The starting design is an 81-residue helical minibinder set against a bacterial DUF4830 domain-containing protein.

Target: MKKFTIMVFAAAAFALASCGKKEDTPTLLPKAADVSQRIDYFASHGWEVEEISEKDILIPNEFSDIYEEYAEMQDKQGLPLRKYSGRNAKLYTYEVKNYSPENMKMLAELLVCDDTAVASMVYSEDGGSIKMPVS

Starting binder: SEEEEEEEAGLSPEQRRRRRKLRRIIAKYMPPTQFESIMSENPSAAMDEAEEILEEEGVSVDDEDPERLKRIVRKLAERLQ

In silico complex, binder last:
């Protein structure tokens, strides 16, 4: 019930608002349950995006060396991918509208589990010869 | 994994080096989530297919032209999706 009267300082409280929220985590995990929240996640890091698709995906129980590199990127972004190994998740894919190095089309992805952003990446449309963190 | 290590045991050292390099090429031009999906189910078959595509296209894992390597990876993704 407690309203976020302190929302200005709770800019970090984006992840804490709403009915049924878990108050047991002081760590501010990005909320990503609906389209607006997912777009806002990217916008807060300077990316203008349009959602293209979504699909169900399984986060592996054990990470290959390639997935481990992906997980290290998430560690640097403060995203909790490693805590969600073995979980079912949704993978959302985006077109990036405000960044196109050398006229290369750029995409982004957001992996969501339990309404929380757990992984993100910006990558070139050629399958990711350029791969970079969102933040 | 143990499964991946067992599959490599039947290969010469040069063949293992080539497969490791090819695997990194695939990873370079494929998002990690797609890579994991394709490689987790049958890594040996995926690598066999990739090597077959290289042979069909006349492309080496040491090719310095990224467009040829990207084409290999695109074909692999199309065949295995």
């Amino acid at each position: 019930m407690k309203k976020f009267t302190i929302m200005v300082f709770a800019a970090a409280a984006f992840a804490l608002a709403s009915c049924g929220k878990k108050e047991d985590t002081p760590t501010l995990l990005p909320k990503a349950a609906d389209v607006s929240q997912r777009i806002d996640y990217f916008a807060s890091h300077g990316w203008e995006v349009e959602e293209i698709s979504e699909k169900d995906i399984l986060i592996p129980n054990e990470f290959s060396d390639i997935y481990e590199e992906y997980a290290e990127m998430q560690d640097k972004q403060g995203l909790p991918l490693r805590k969600y190994s073995g979980r079912n998740a949704k993978l959302y894919t985006y077109e990036v509208k405000n960044y196109s190095p050398e006229n290369m089309k750029m995409l982004a992805e957001l992996l969501v589990c339990d309404d929380t952003a757990v992984a993100s990446m910006v990558y070139s449309e050629d399958g990711g010869s350029i791969k970079m963190p969102v933040s | 994994s143990e499964e991946e290590e067992e599959e490599e045991a039947g290969l010469s050292p040069e063949q293992r080096r080539r497969r490791r390099k090819l695997r990194r090429i695939i990873a370079k031009y494929m998002p990690p989530t797609q890579f994991e999906s394709i490689m987790s189910e049958n890594p040996s078959a995926a690598m066999d297919e990739a090597e077959e595509i290289l042979e069909e296209e006349g492309v080496s894992v040491d090719d310095e032209d990224p467009e040829r390597l990207k084409r290999i990876v695109r074909k692999l993704a199309e065949r295995l999706q």

The binder's second and third helices and their connecting loop form most of the interface. Its R23 and R24 face acidic target residues, A27 and F35 rest on target I66, and P31, P32, T33 and E36 lie against a tyrosine-rich surface. Every structure and binding effect here is a computed estimate, not a measurement. Each variant is compared with the parent sequence, the best design so far.

## Variant 1

Suppose M30->Q and F35->I are present. Is a poorer binder predicted? Yes, a poorer one. Q30 keeps the backbone hydrogen bond to target G127, and I35 still touches target I66. Elsewhere, binder P32 gains contact with I66 while R24 loses it, and the salt bridges from R23 to target D65 and R24 to target E69 disappear.

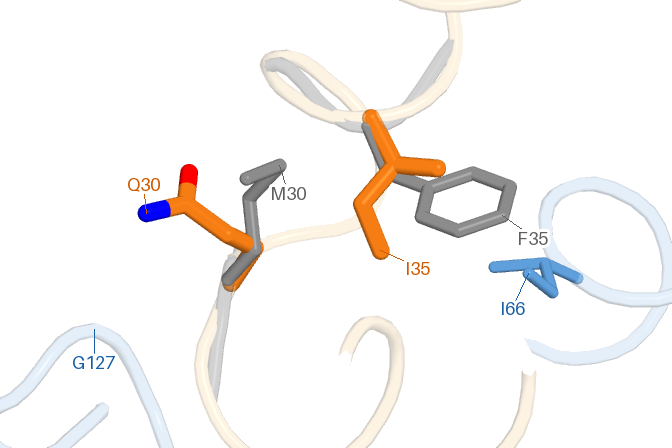
M30->Q and F35->I, with old side chains gray, new ones orange, and target I66 and G127 blue. Each close-up shows one of several predicted models, with close polar atoms joined by dashes; a bond that most other predictions lack is treated as absent in the text.

## Variant 2

Tighter or looser predicted binding after E36->L and K70->E? Much looser, with no reliable placement on the target. Leucine cannot make E36's hydrogen bond to target S64, and E70 would repel target D126, K70's salt-bridge partner. Either could be responsible.

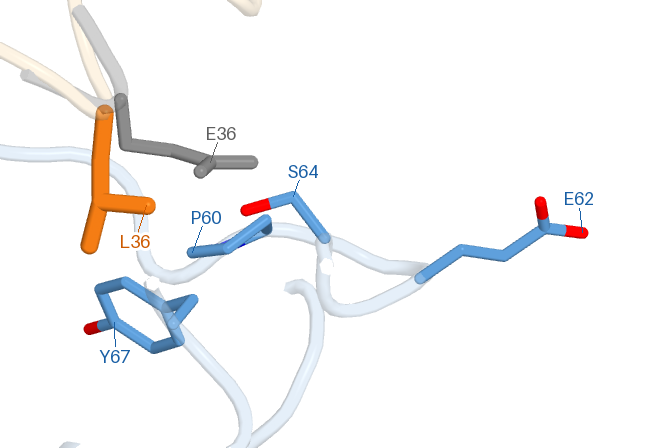
E36->L, overlaid on the parent's pose, near target P60, S64 and Y67.

## Variant 3

Would the K28->L, P31->Q variant be a stronger or weaker candidate for binding? Far weaker, the prediction suggests, and its position is uncertain. K28 bonds to target S129 and K131 through its backbone, while P31 nestles against target Y123 and G127. Losing proline's rigid ring may loosen the loop, though L28 could also contribute.

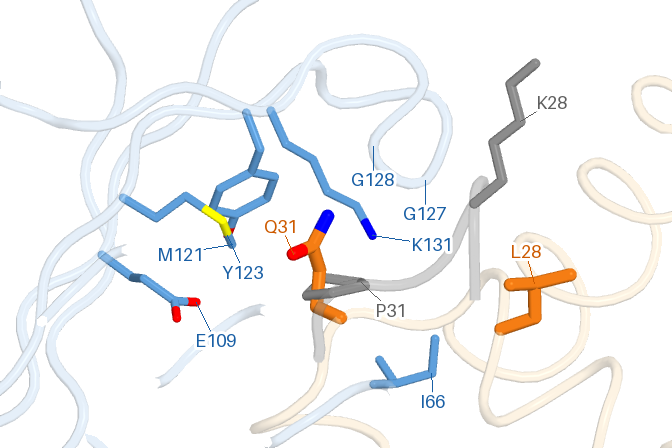
K28->L and P31->Q near target Y123, G127 and K131.

## Variant 4

Is the R24->Q, P31->E variant predicted to bind more strongly or weakly than the parent sequence? Far more weakly, with no clear docking. Glutamine lacks the charge that pairs R24 with target D65 and E69, and E31 puts an acid where proline meets target Y123.

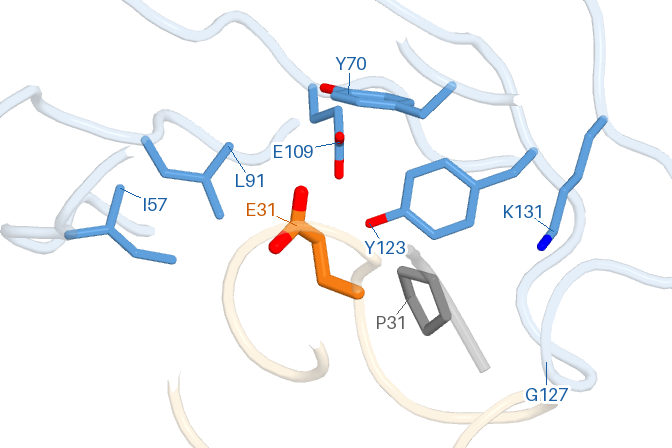
P31->E near target E109, Y123 and G127.

## Variant 5

Suppose P32->S and K70->E are present. Is poorer binding expected? Yes, much poorer, and no dependable complex emerges. Small, polar serine probably cannot replace P32's packing against target Y70, M121 and K131, but the charge reversal beside target D126 clouds the cause.

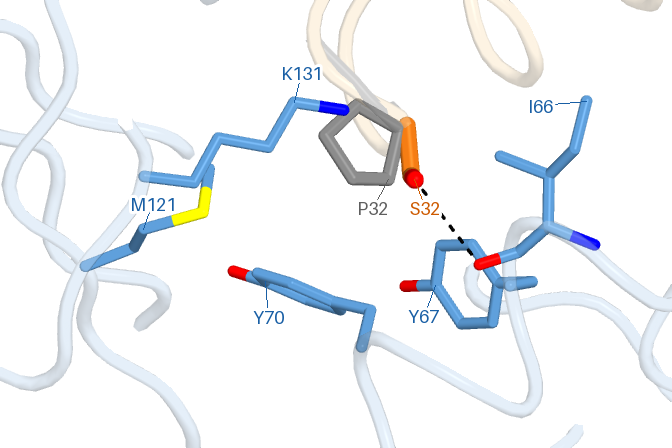
P32->S near target Y70, M121 and K131.

## Variant 6

Tighter or looser modelled binding after R24->K and A27->I? Looser. I27 retains alanine's contacts with target I66 and K131, and binder K28 and Y29 gain packing against target S129 and D126, respectively. However, K24 holds none of arginine's contacts, and R23 loses target D65. Positive charge alone may be insufficient without arginine's reach and branched tip.

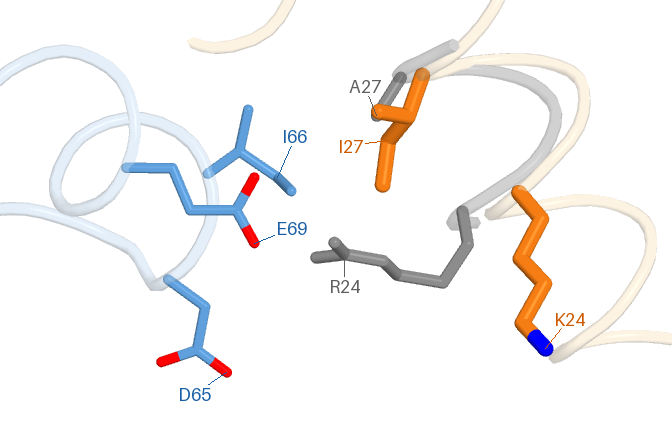
R24->K and A27->I near target D65, I66 and E69.

## Variant 7

Would R24->E with P31->A make a stronger or weaker candidate? Far weaker, by prediction, with no settled position. E24 would face the target's like-charged D65 and E69, while alanine offers target Y123 less surface than proline does.

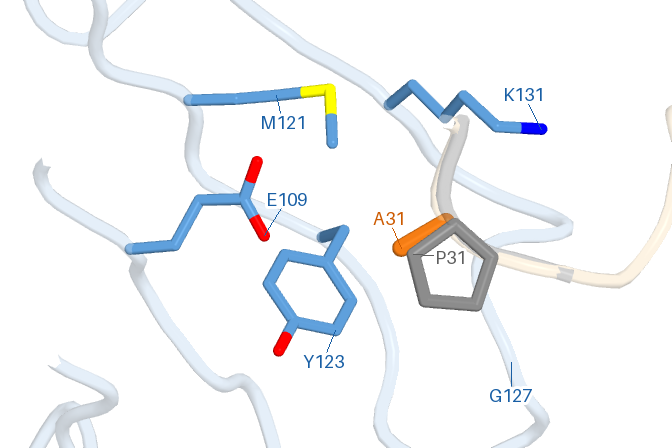
P31->A near target Y123 and G127.

## Variant 8

Is the M30->V, E36->D variant a stronger or weaker predicted binder than the parent sequence? Much weaker. V30 preserves the backbone bond to target G127. D36 still touches target Y67 but loses P60 and the hydrogen bond to S64, and binder R24 leaves target I66. Aspartate, one carbon shorter, plausibly lacks the reach, although valine's effect is not isolated.

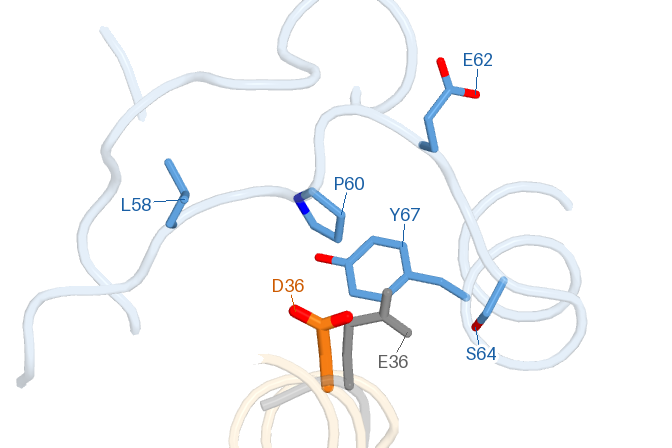
E36->D near target P60, S64 and Y67.

## Variant 9

Suppose Y29->W and M30->G are present. Does computed binding become poorer? Yes, far poorer, and the binder cannot be placed reliably. Tryptophan adds bulk where Y29 meets target S129, and flexible glycine may unsettle the backbone that bonds to target G127.

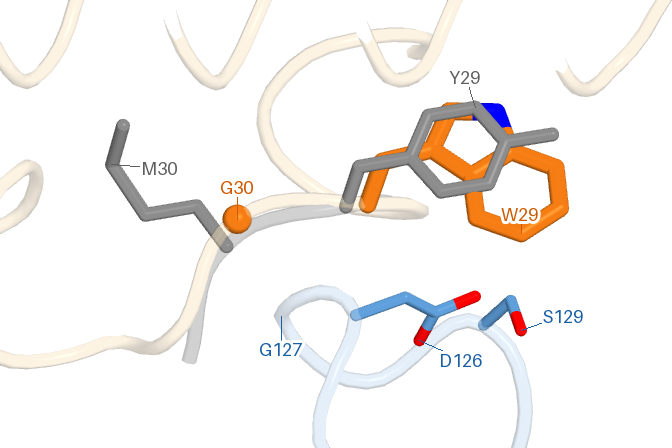
Y29->W and M30->G, overlaid on the parent's pose, near target D126, G127 and S129.

## Variant 10

Is binding expected to be tighter or looser after R23->D and E36->A? Much looser, without a well-defined complex. D23 would turn attraction to target D65 into repulsion, and alanine is probably too small to maintain E36's contacts with target P60, S64 and Y67.

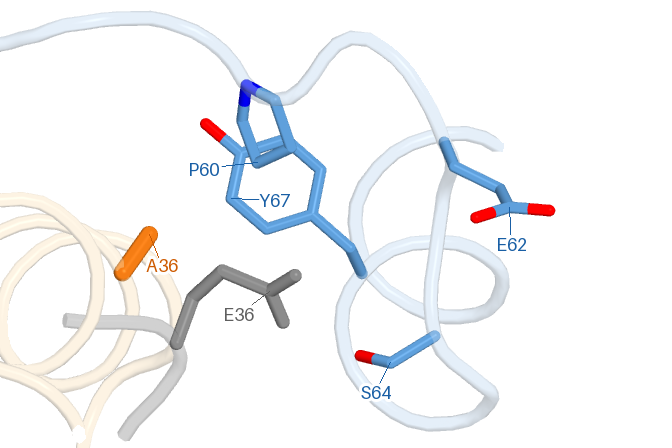
E36->A near target P60, S64 and Y67.

## Variant 11

Would the K28->R, T33->I variant be a stronger or weaker candidate? Stronger, the prediction suggests. T33 touches target I57 and Y70; I33 keeps both and adds Y67, L91 and L111. Replacing threonine's hydroxyl with hydrocarbon appears to suit this hydrophobic pocket, though neither mutation is tried alone. R28 keeps the backbone bond to target K131 but loses the one to S129, and binder R24 leaves target I66. Both mutations enter the parent sequence.

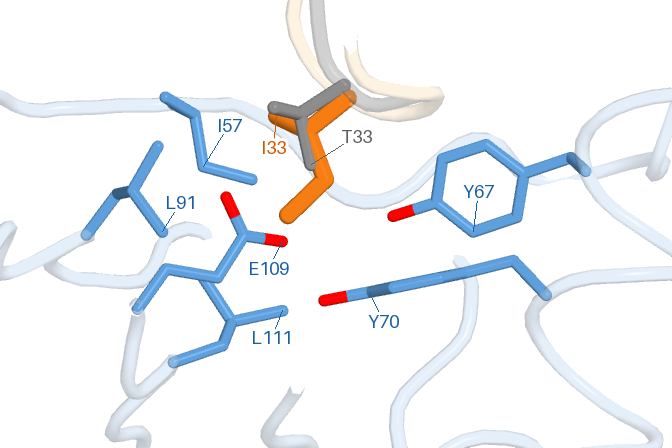
T33->I among target I57, Y67, Y70, L91 and L111.

## Variant 12

Is the E3->A, E41->P variant modelled as a stronger or weaker binder than the parent sequence? Stronger. Position 3, in the first helix, and position 41, in a loop, make no lasting target contact before or after, so contacts do not explain the gain. Both mutations carry forward.

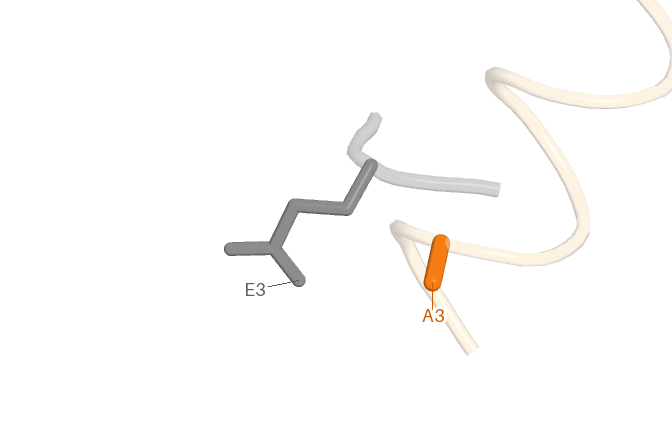
E3->A, with no target residue close enough to show.

## Variant 13

Suppose S37->Q and S44->A are present. Is a poorer binder predicted? No, about as good as before. Q37, in the third helix, gains a hydrogen bond to target K55, while position 44 stays out of contact. The new bond may merely replace one with water. Neither mutation is kept.

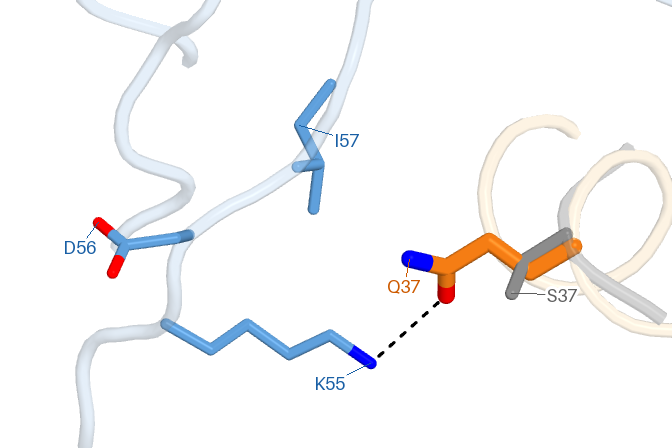
S37->Q near target K55, D56 and I57.

## Variant 14

Tighter or looser computed binding after R28->D and I33->K? Far looser, with no trustworthy docking. Lysine would bring a charge into the hydrophobic pocket that I33 fills, which is probably costly. D28 also reverses the charge of a residue whose backbone bonds to target K131.

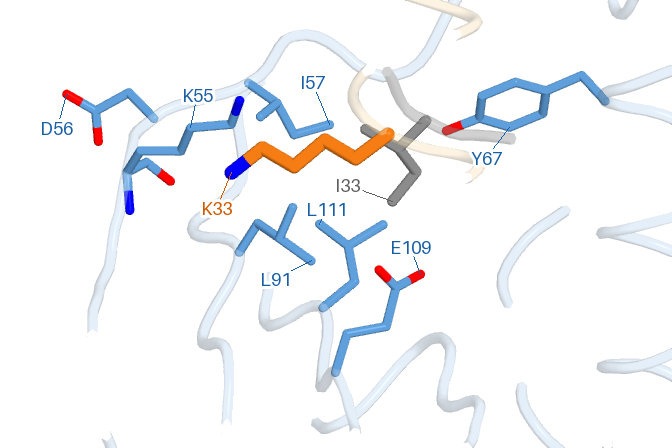
I33->K, overlaid on the parent's pose, near target I57, Y67, L91 and L111.

## Variant 15

Would A27->R with R28->Q make a stronger or weaker candidate? Much weaker, as modelled. Q28 keeps its backbone bond to target K131. R27 loses its own, although it stays on target I66 and gains a salt bridge to E69. Binder R23, I33 and E36 lose target D65, Y67 and P60, respectively, suggesting that the long arginine shifts the whole interface.

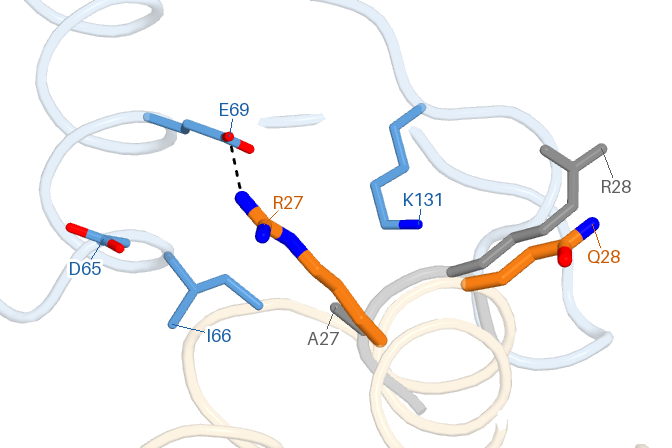
A27->R and R28->Q near target I66, E69 and K131.

## Variant 16

Is the R28->Y, I33->V variant a stronger or weaker predicted binder than the parent sequence? Weaker. Y28 retains the backbone bond to target K131 and adds packing against S129. V33 keeps most of isoleucine's contacts but misses target L111, so it may underfill the pocket.

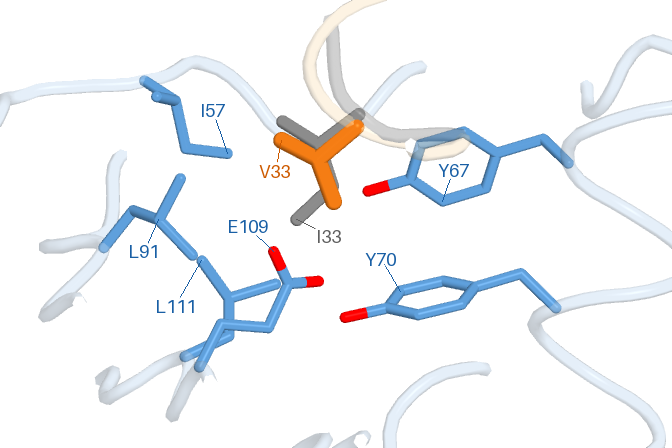
I33->V among target I57, Y67, Y70, L91 and L111.

## What the target wants

The best design carries E3->A, K28->R, T33->I and E41->P. It is predicted to bind far better than the start, with a well-defined interface.

Final binder: SEAEEEEEAGLSPEQRRRRRKLRRIIARYMPPIQFESIMSPNPSAAMDEAEEILEEEGVSVDDEDPERLKRIVRKLAERLQ

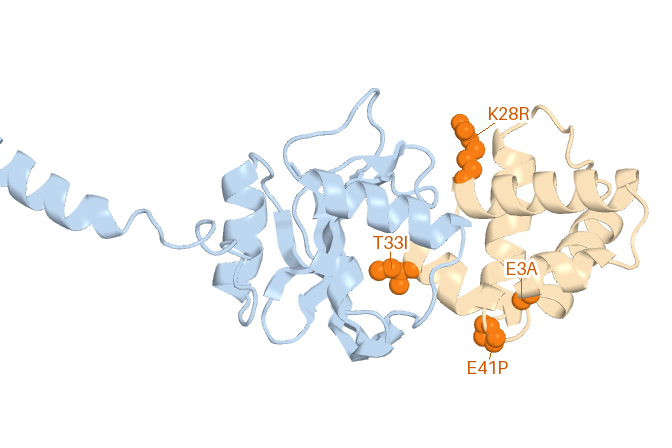
The final complex, with the target pale blue, the binder pale orange and the changed side chains as orange spheres.

Because mutations come in pairs, lessons about single positions are inferences. The predictions favor isoleucine at binder position 33, filling the pocket of target I57, Y67, Y70, L91 and L111, over smaller, polar or charged residues. Nearby, they favor prolines at 31 and 32 against target Y123 and Y70, and a glutamate at 36 long enough to reach target S64 and P60.

They also favor complementary charges, with binder R23 and R24 facing target D65 and E69, and binder K70 facing target D126. Small A27 and aromatic F35 suit target I66, while the binder backbone at 27, 28 and 30 bonds to target K131 and G127. The changes to avoid, by these predictions, are acids opposite the target's acids, bulk at 27, a shorter side chain at 36, and disturbance of the binder's turn from Y29 to P32.